# Reshaping a minibinder against 5-formyltetrahydrofolate cyclo-ligase

The binder covered a surface built largely from loops on 5-formyltetrahydrofolate cyclo-ligase from Moraxellaceae. That surface combined an arginine-rich helix, a loop bearing aromatic and acidic side chains, and a hydrophobic patch of strand and loop residues. The binder, 76 residues in three helices, met it mainly through its third helix. All structures described here, and all gains, losses and ties, were computed rather than measured.

Target sequence: MSKITSQQKSTNSLPQLSVVSSRATNNVQTDNTIINPPRRHFTRQRRQLSESTRRQLAHSASLHLTKLQQRLPPRARIGLYYDGFGELPTQPLLDWCQRLGYLPYLPVVGSLGQHDKRLRFVPIYHAKLLNIPTRIHSLGMKQNHHRRLLWAAELDVIICPLTAVDKNGNRMGMGSGFYDTTLGKSYQAGAKKPLKIGWCYDFQVVEQLDRQPWDVPLDGLITPSGLRWF

Starting binder sequence: MSKKEKLKKEFKKLIKKYEKKHKEIKKKGNKEELEKMLKDFKKDFNELLDKYEDVEELFEELKLYFVSNFLKFMEN

A model of the two together, with the target as the first chain:
């Protein structure tokens, strides 16, 4: 009798360990749970992903760019950012720009510590985000000055980094204030451009975040699961 | 020294290191050395931030300065 138990009906003494799932499901958050979830929760989650998982999820998210494309003019100016620290990779956004003839830009700042937090945007012409450029693309960037640096209001879309986002488009950033400062004036003036689009994993979507008067919400969100307009 | 101050100090050292290397490589005009330097710069930046957990609020700011310097090095 090699085994047993296939015929063995569990007795009620076996607690079914179905695991009443008492496991630490704790609905009670910290004392300050309504205001903001901890940034560290999300940054740790995304840093645990493998590179292949990040790339697979970014590819899945990129499948929804066609819905954003429907709202853009030809040669739209798209503000991207360099992903890092487990963020959803942004390379598919650059690839998308290159396929459709959109004009990608990256945010830049001057010296650490003394400059206005308003970002400027410099054009990029590289096949890979922050890879070694071809000679032609490098030379083109060397000649850039006022004419080629943009303010955010001159973009058609800005892809906004975030740590968490709620179902109303409120976002939690890293706490530095660069994007809210950059977008605040045009948002308060009611400008329709740039469209402010989030780009993140599905686990970064939460039910509700607190909003401060200076916060600038997103217009839409792209995750591996889809695109949502707010 | 706080973790924020320590990270900022290490980041400034990283920038100075690569500014010096860039100046040397530009004098020679060697594209392969520039490509290697930029790869090392990106690697060192990522490793620097991987060492820190409690100061993630600086990551967006430091990333902006990293990108700005990376682009400057590529242009020249």
């Amino acid at each position: 009798m090699s085994k047993i138990t296939s015929q063995q009906k569990s007795t009620n003494s076996l607690p079914q360990l179905s695991v009443v799932s008492s496991r630490a499901t704790n609905n009670v958050q910290t004392d300050n749970t309504i205001i903001n979830p901890p940034r560290r929760h999300f940054t740790r989650q995304r840093r645990q992903l493998s590179e292949s998982t990040r790339r697979q999820l970014a590819h899945s998210a990129s499948l929804h760019l066609t819905k954003l494309q429907q709202r853009l003019p030809p040669r739209a100016r798209i503000g991207l950012y360099y992903d890092g620290f487990g963020e959803l990779p942004t390379q598919p956004l650059l690839d998308w720009c290159q396929r459709l003839g959109y004009l990608p830009y990256l945010p830049v700042v001057g010296s650490l510590g003394q400059h206005d937090k308003r970002l400027r945007f410099v054009p990029i012409y590289h096949a890979k985000l922050l890879n070694i450029p071809t000679r032609i693309h490098s030379l083109g960037m060397k000649q850039n000055h006022h004419r080629r640096l943009l303010w955010a209001a001159e973009l058609d879309v800005i892809i906004c980094p975030l740590t968490a986002v709620d179902k109303n488009g409120n976002r939690m950033g890293m706490g530095s204030g660069f994007y809210d400062t950059t977008l605040g004036k045009s948002y308060q003036a009611g400008a329709k451009k740039p469209l402010k689009i989030g780009w993140c994993y599905d686990f970064q979507v939460v039910e509700q975040l607190d909003r401060q008067p200076w916060d600038v919400p997103l217009d839409g969100l792209i995750t591996p699961s889809g695109l949502r307009w707010f | 020294m706080s973790k924020k101050e320590k990270l900022k100090k290490e980041f400034k050292k990283l920038i100075k290191k690569y500014e010096k290397k860039h100046k040397e490589i530009k004098k020679k005009g060697n594209k392969e050395e520039l490509e290697k330097m930029l790869k090392d710069f990106k690697k060192d930046f990522n490793e620097l931030l991987d060492k820190y957990e409690d100061v993630e609020e600086l990551f967006e700011e430091l990333k902006l300065y990293f990108v700005s310097n990376f682009l400057k090095f590529m242009e020249n």

## p.Ser68Thr

Ser68, on the binder's third helix, rested against target Val108 and hydrogen-bonded to the backbone of Val109. Taken on its own, p.Ser68Thr appeared to favor predicted binding, and this design became the running best. Threonine kept the hydrogen bond and touched both target valines, while binder Lys42 gained a bond to the backbone of target Leu130. The added methyl probably improved the hydrophobic fit without sacrificing the hydroxyl.

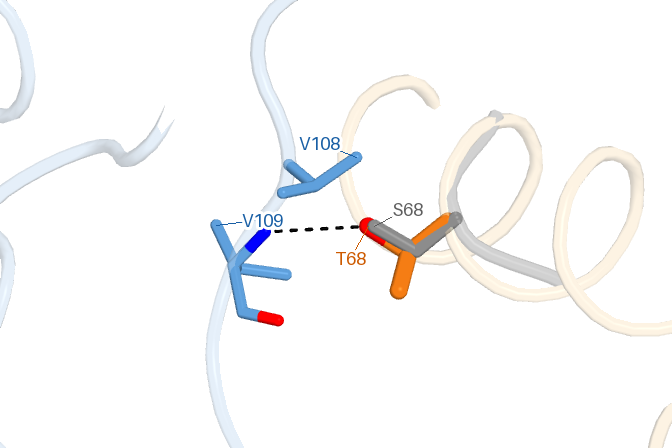
The p.Ser68Thr replacement, with the old side chain gray, the new one orange, and target Val108 and Val109 blue. These views use one predicted model apiece and draw its polar contacts as dashes; the description keeps to bonds found in a majority of the models.

## p.Phe45Leu

Phe45, on the binder's second helix, had no persistent contact with the target. Once p.Phe45Leu was introduced, the modelled interaction weakened, so phenylalanine stayed. Leucine made no lasting contact either, and the bond from binder Lys42 to target Leu130 disappeared. The ring may have supported the binder's own packing, holding its neighbors in position.

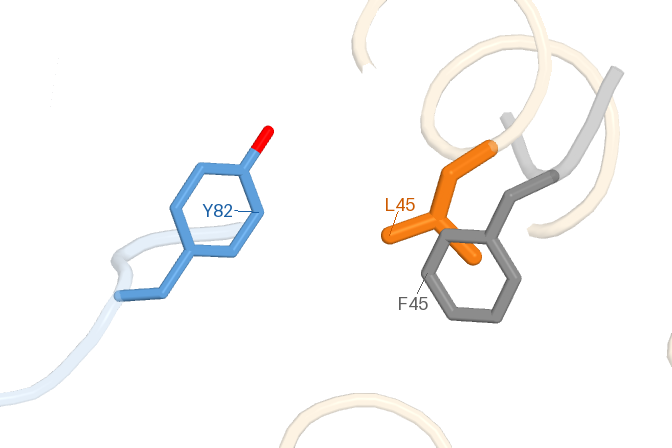
The p.Phe45Leu replacement, shown with target Tyr82.

## p.Leu49Ala

Farther along that helix, binder Leu49 leaned on target Phe85. What p.Leu49Ala produced was essentially unaltered predicted binding, and it was not kept. Alanine still reached Phe85, and binder Glu57 picked up target Gly175. Leucine's extra bulk seemed dispensable at this spot.

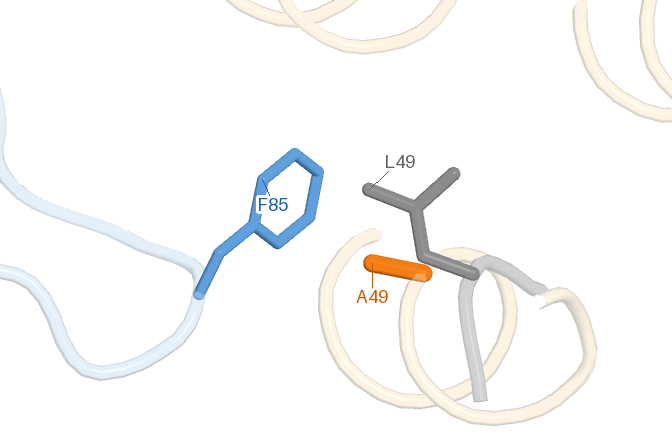
The p.Leu49Ala replacement, shown with target Phe85.

## p.Lys63Phe

Lys63, on the binder's third helix, lay against target Tyr82 and Phe85, hydrogen-bonded to the Tyr82 backbone and formed a salt bridge with Glu87. By itself, p.Lys63Phe appeared to disfavor predicted binding strongly, and it was dropped. Phenylalanine still touched both rings, but the two polar interactions vanished and the binder shifted on the target. Lysine probably suited this loop because it offered both a hydrocarbon stem for the rings and a charged tip for the oxygens.

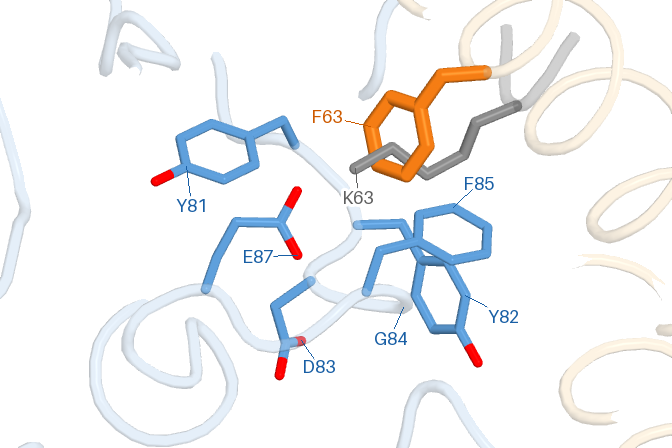
The p.Lys63Phe replacement, with target residues including Tyr82, Phe85 and Glu87.

## p.Leu71Val

Late in the third helix, binder Leu71 touched target Leu106. With p.Leu71Val in place, the computed interaction persisted about unaltered, and the running best kept leucine. Valine met target Val122 instead, apparently trading one hydrophobic contact for a comparable one.

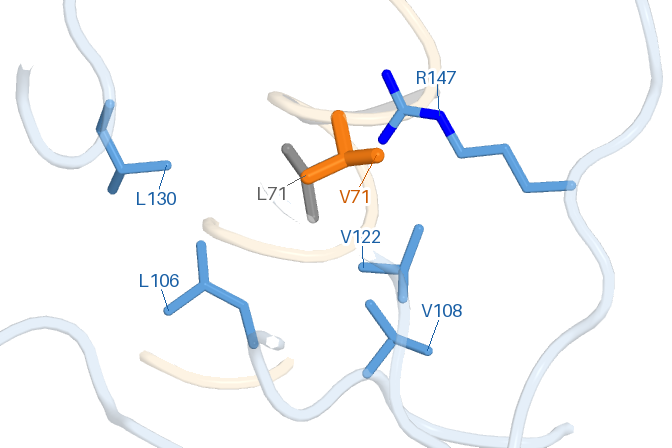
The p.Leu71Val replacement, with target residues including Leu106 and Val122.

## p.Glu56Phe and p.Glu57Asn

At the start of the third helix, binder Glu56 hydrogen-bonded to target Thr43, touched Met174 and paired with Arg47, whereas binder Glu57 only grazed Met174. Together, p.Glu56Phe and p.Glu57Asn produced weaker predicted binding, and neither was retained. Phe56 lay against target Arg40 without the former polar bonds, and Asn57 merely brushed target Met174, Gly175 and Ser176. Losing an acid beside the arginine-rich helix was a plausible cost, although the two replacements were not separated.

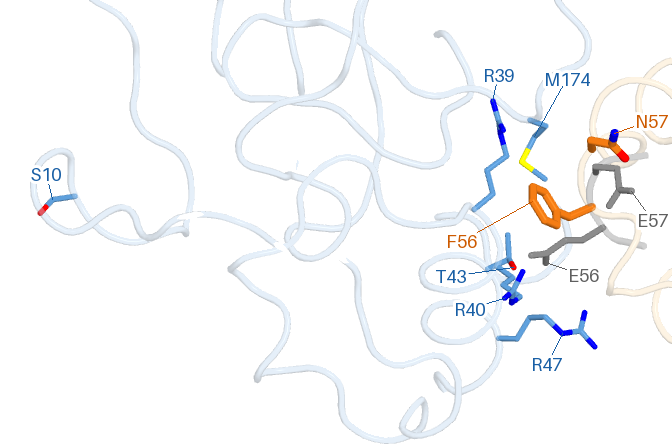
The p.Glu56Phe and p.Glu57Asn replacements, with target residues including Arg40, Thr43, Arg47 and Met174.

## p.Tyr65Asp and p.Glu75Ala

Binder Tyr65 reached from the third helix across target Val109, Ser111 and Leu112, while Glu75, in the binder's tail, had no stable partner. Taken together, p.Tyr65Asp and p.Glu75Ala appeared to disfavor modelled binding and were discarded. Asp65 made no lasting contact, Ala75 skimmed target Gly140, and binder Lys12 lost target Leu112. Removing the ring from this partly hydrophobic loop seemed the likelier cause, though neither replacement was tested alone.

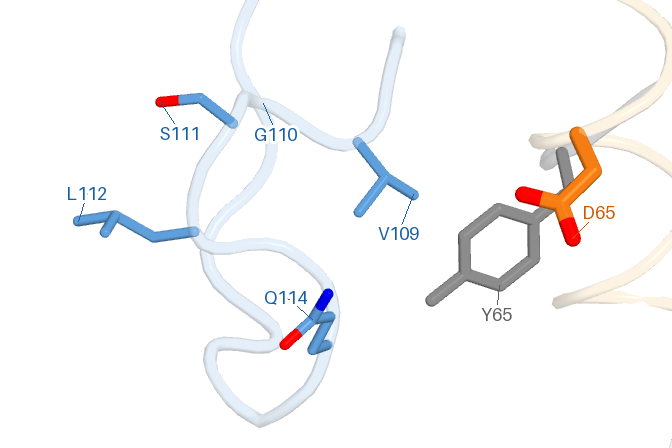
The p.Tyr65Asp replacement, with target residues including Val109, Ser111 and Leu112.

## p.Leu64Val

In the middle of the third helix, binder Leu64 nestled among target Pro107, Val109, Leu119 and Phe178. Once p.Leu64Val was introduced, the predicted interaction weakened, so leucine remained. Valine kept the other partners and added target Val108, but no longer reached Phe178. The pocket probably needed leucine's length, and valine's lower helix propensity may have added to the cost.

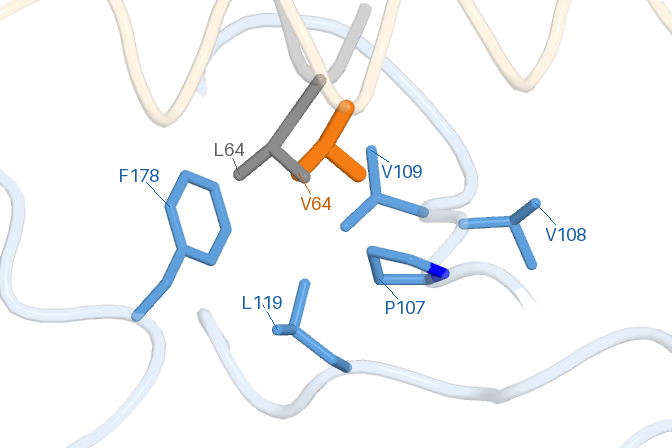
The p.Leu64Val replacement, with target Pro107, Val108, Val109, Leu119 and Phe178.

## p.Glu56Arg and p.Glu61Tyr

Binder Glu56 still engaged target Thr43, Arg47 and Met174, and Glu61, on the same binder helix, touched target Phe178. What p.Glu56Arg and p.Glu61Tyr produced was much weaker computed binding, leaving the running best unchanged. Arg56 touched Thr43 but lost the salt bridge and brought its positive charge close to target Arg40. Tyr61 added contact with target Leu112 and a hydrogen bond to the Gly113 backbone. Repulsion may have outweighed those gains, but the pairing left each replacement's share uncertain.

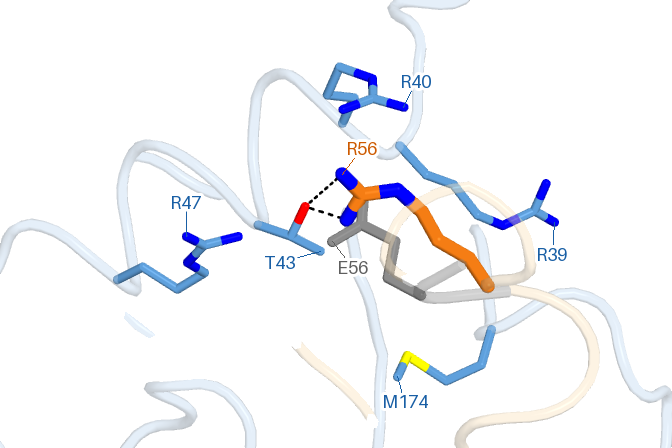
The p.Glu56Arg replacement, with target Arg39, Arg40, Thr43, Arg47 and Met174.

## p.Glu57Asp and p.Phe59Val

Early in the binder's third helix, Glu57 grazed target Met174, and binder Phe59 rested on target Phe85. As a pair, p.Glu57Asp and p.Phe59Val appeared to favor predicted binding, and both joined Thr68 in the running best. Asp57 made a backbone-to-backbone hydrogen bond with Met174 and touched target Gly175, while Val59 retained Phe85. The backbones of binder Leu49 and Tyr52 also gained bonds to target Arg47. A smaller side chain at 59 may have let this region settle differently, although this design alone could not assign the credit.

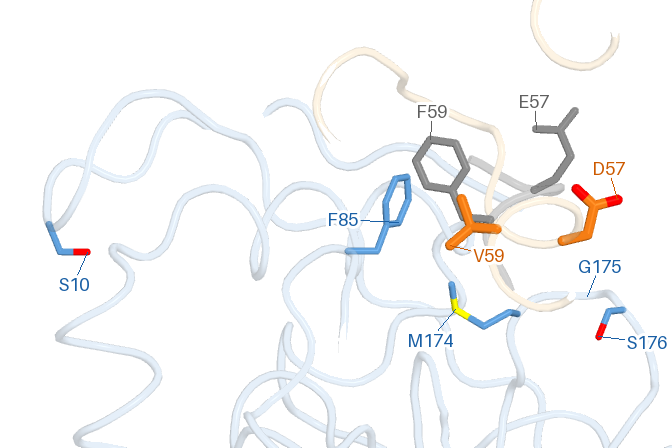
The p.Glu57Asp and p.Phe59Val replacements, with target residues including Phe85, Met174 and Gly175.

## p.Phe45Trp

In the new running best, binder Phe45 touched target Tyr82. After p.Phe45Trp was introduced, the modelled interaction weakened sharply, and the replacement was rejected. Tryptophan held no stable target contact, and binder Lys42 also lost Tyr82. Since the smaller leucine had also fared worse, this position probably required phenylalanine's particular size and shape.

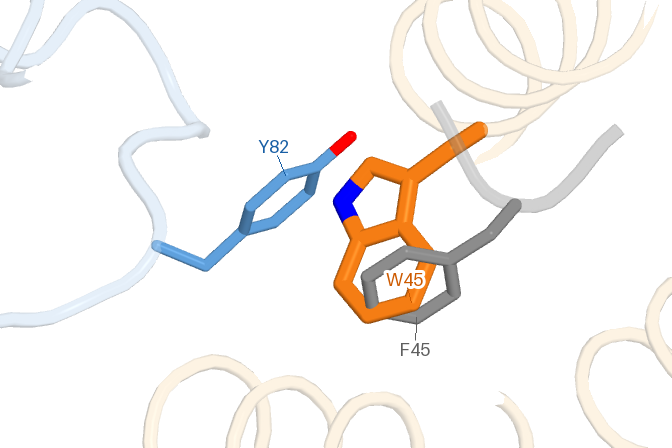
The p.Phe45Trp replacement, shown with target Tyr82.

## p.Glu56Leu and p.Val59Leu

Binder Glu56 now lay against target Arg39, Thr43, Phe85 and Met174, with a hydrogen bond to Thr43, and binder Val59 touched Phe85. The combination of p.Glu56Leu and p.Val59Leu produced weaker predicted binding and was set aside. Both leucines kept the same neighbors, but the Thr43 bond was gone, as were the bonds from binder Leu49 and Tyr52 to target Arg47. The missing carboxylate, the added bulk at 59, or both could have been responsible.

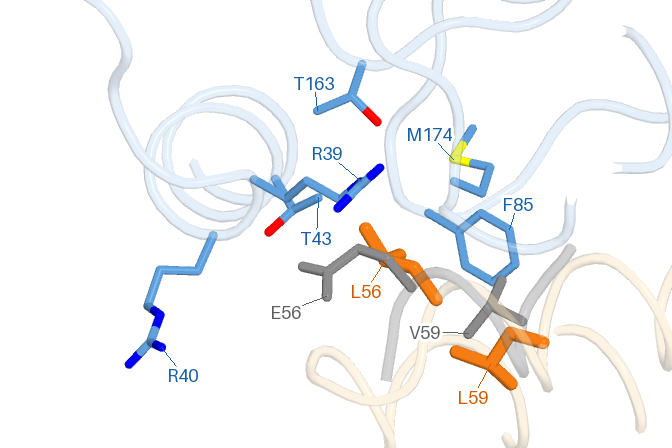
The p.Glu56Leu and p.Val59Leu replacements, with target residues including Arg39, Thr43, Phe85 and Met174.

## p.Glu53Asp and p.Asp57Glu

Binder Glu53, in the loop before the third helix, formed a salt bridge with target Arg44, while binder Asp57 met target Met174 and Gly175. Taken together, p.Glu53Asp and p.Asp57Glu appeared binding-neutral in the prediction, and neither was carried forward. Asp53 bridged to both target Arg44 and Arg47, and Glu57 preserved aspartate's contacts. Keeping both negative charges probably made the exchange easy to accommodate.

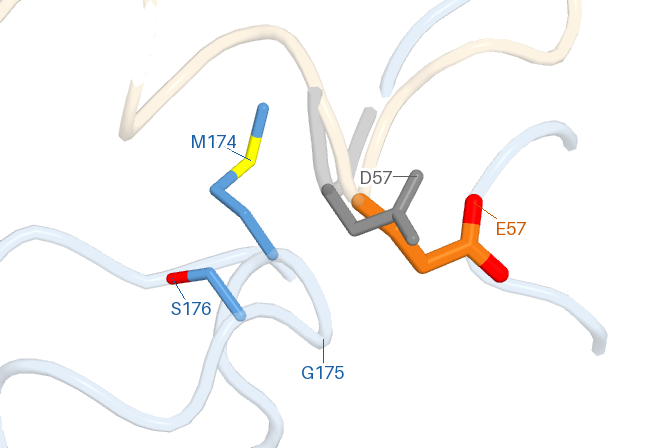
The p.Asp57Glu replacement, with target Met174, Gly175 and Ser176.

## p.Asp57Glu

Binder Asp57 touched target Gly175 and bonded through its backbone to Met174. Once p.Asp57Glu was introduced alone, the computed interaction persisted about unaltered, and aspartate stayed. Glutamate kept both contacts, consistent with a bond that did not involve the side chain. Because this reversal cost nothing evident, p.Phe59Val probably accounted for the earlier paired gain.

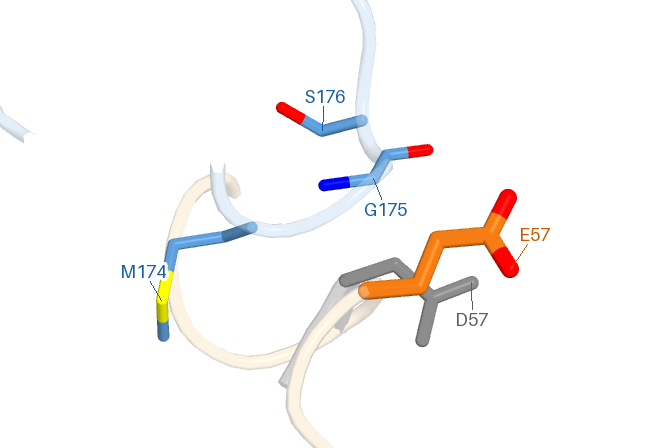
The p.Asp57Glu replacement, shown with target Met174, Gly175 and Ser176.

## p.Glu53Asp

Glu53 in the binder's loop was still paired with target Arg44. What p.Glu53Asp alone produced was essentially unaltered predicted binding, so the running best stood. Asp53 again engaged target Arg44 and Arg47, while binder Asp54 switched its salt bridge from Arg44 to target Arg40, and binder Leu49 lost its bond to Arg47. The acids seemed to exchange partners with little net benefit.

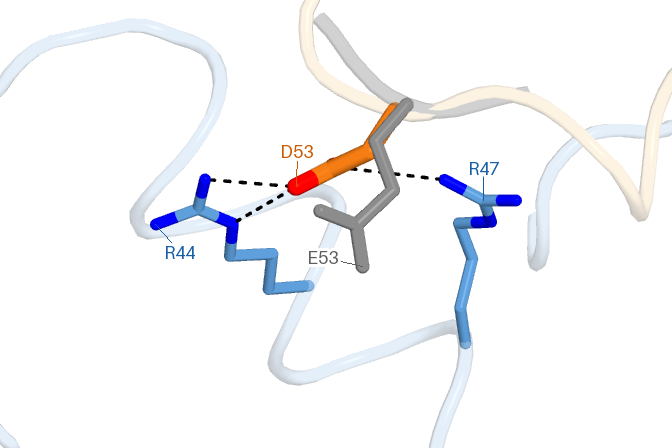
The p.Glu53Asp replacement, with target Arg44 and Arg47.

## p.Glu57Asp, p.Phe59Val and p.Ser68Thr together

The best design overall carried p.Glu57Asp, p.Phe59Val and p.Ser68Thr. It was predicted to bind far better than the starting binder, and its interface was modelled with confidence.

Final binder sequence: MSKKEKLKKEFKKLIKKYEKKHKEIKKKGNKEELEKMLKDFKKDFNELLDKYEDVEDLVEELKLYFVTNFLKFMEN

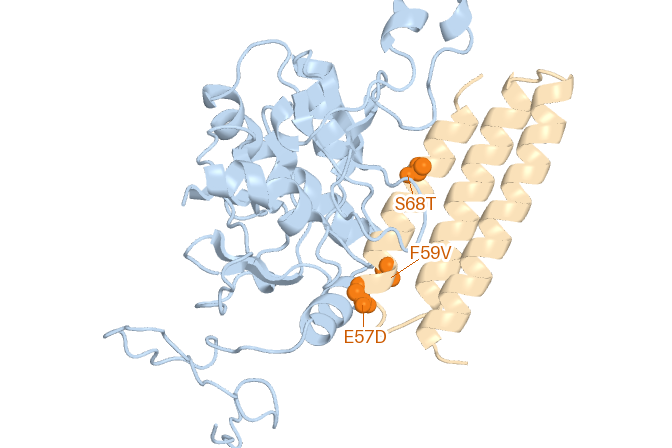
The whole final complex, with the target pale blue, the binder pale orange, and side chains that differ from the start as orange spheres.

The predictions favored a third helix matched to each patch it crossed. Against the target's hydrophobic patch and adjoining loop, that meant leucine's reach at binder position 64, threonine's hydroxyl and methyl at 68, and probably an aromatic ring at 65. Around target Tyr82, Phe85 and Glu87, it meant binder Lys63 and a compact valine at 59, supported by Phe45 from the second helix. Beside the target's arginine-rich helix, acids appeared suitable at binder positions 53, 54 and 56.

The binder tolerated alanine at 49, valine at 71 and either acid at 53 or 57. The predictions argued against exchanging Lys63 for an aromatic residue, resizing Phe45 or shortening Leu64. On the less certain evidence of paired replacements, they also argued against an acid at 65 and a hydrophobic or positive side chain at 56.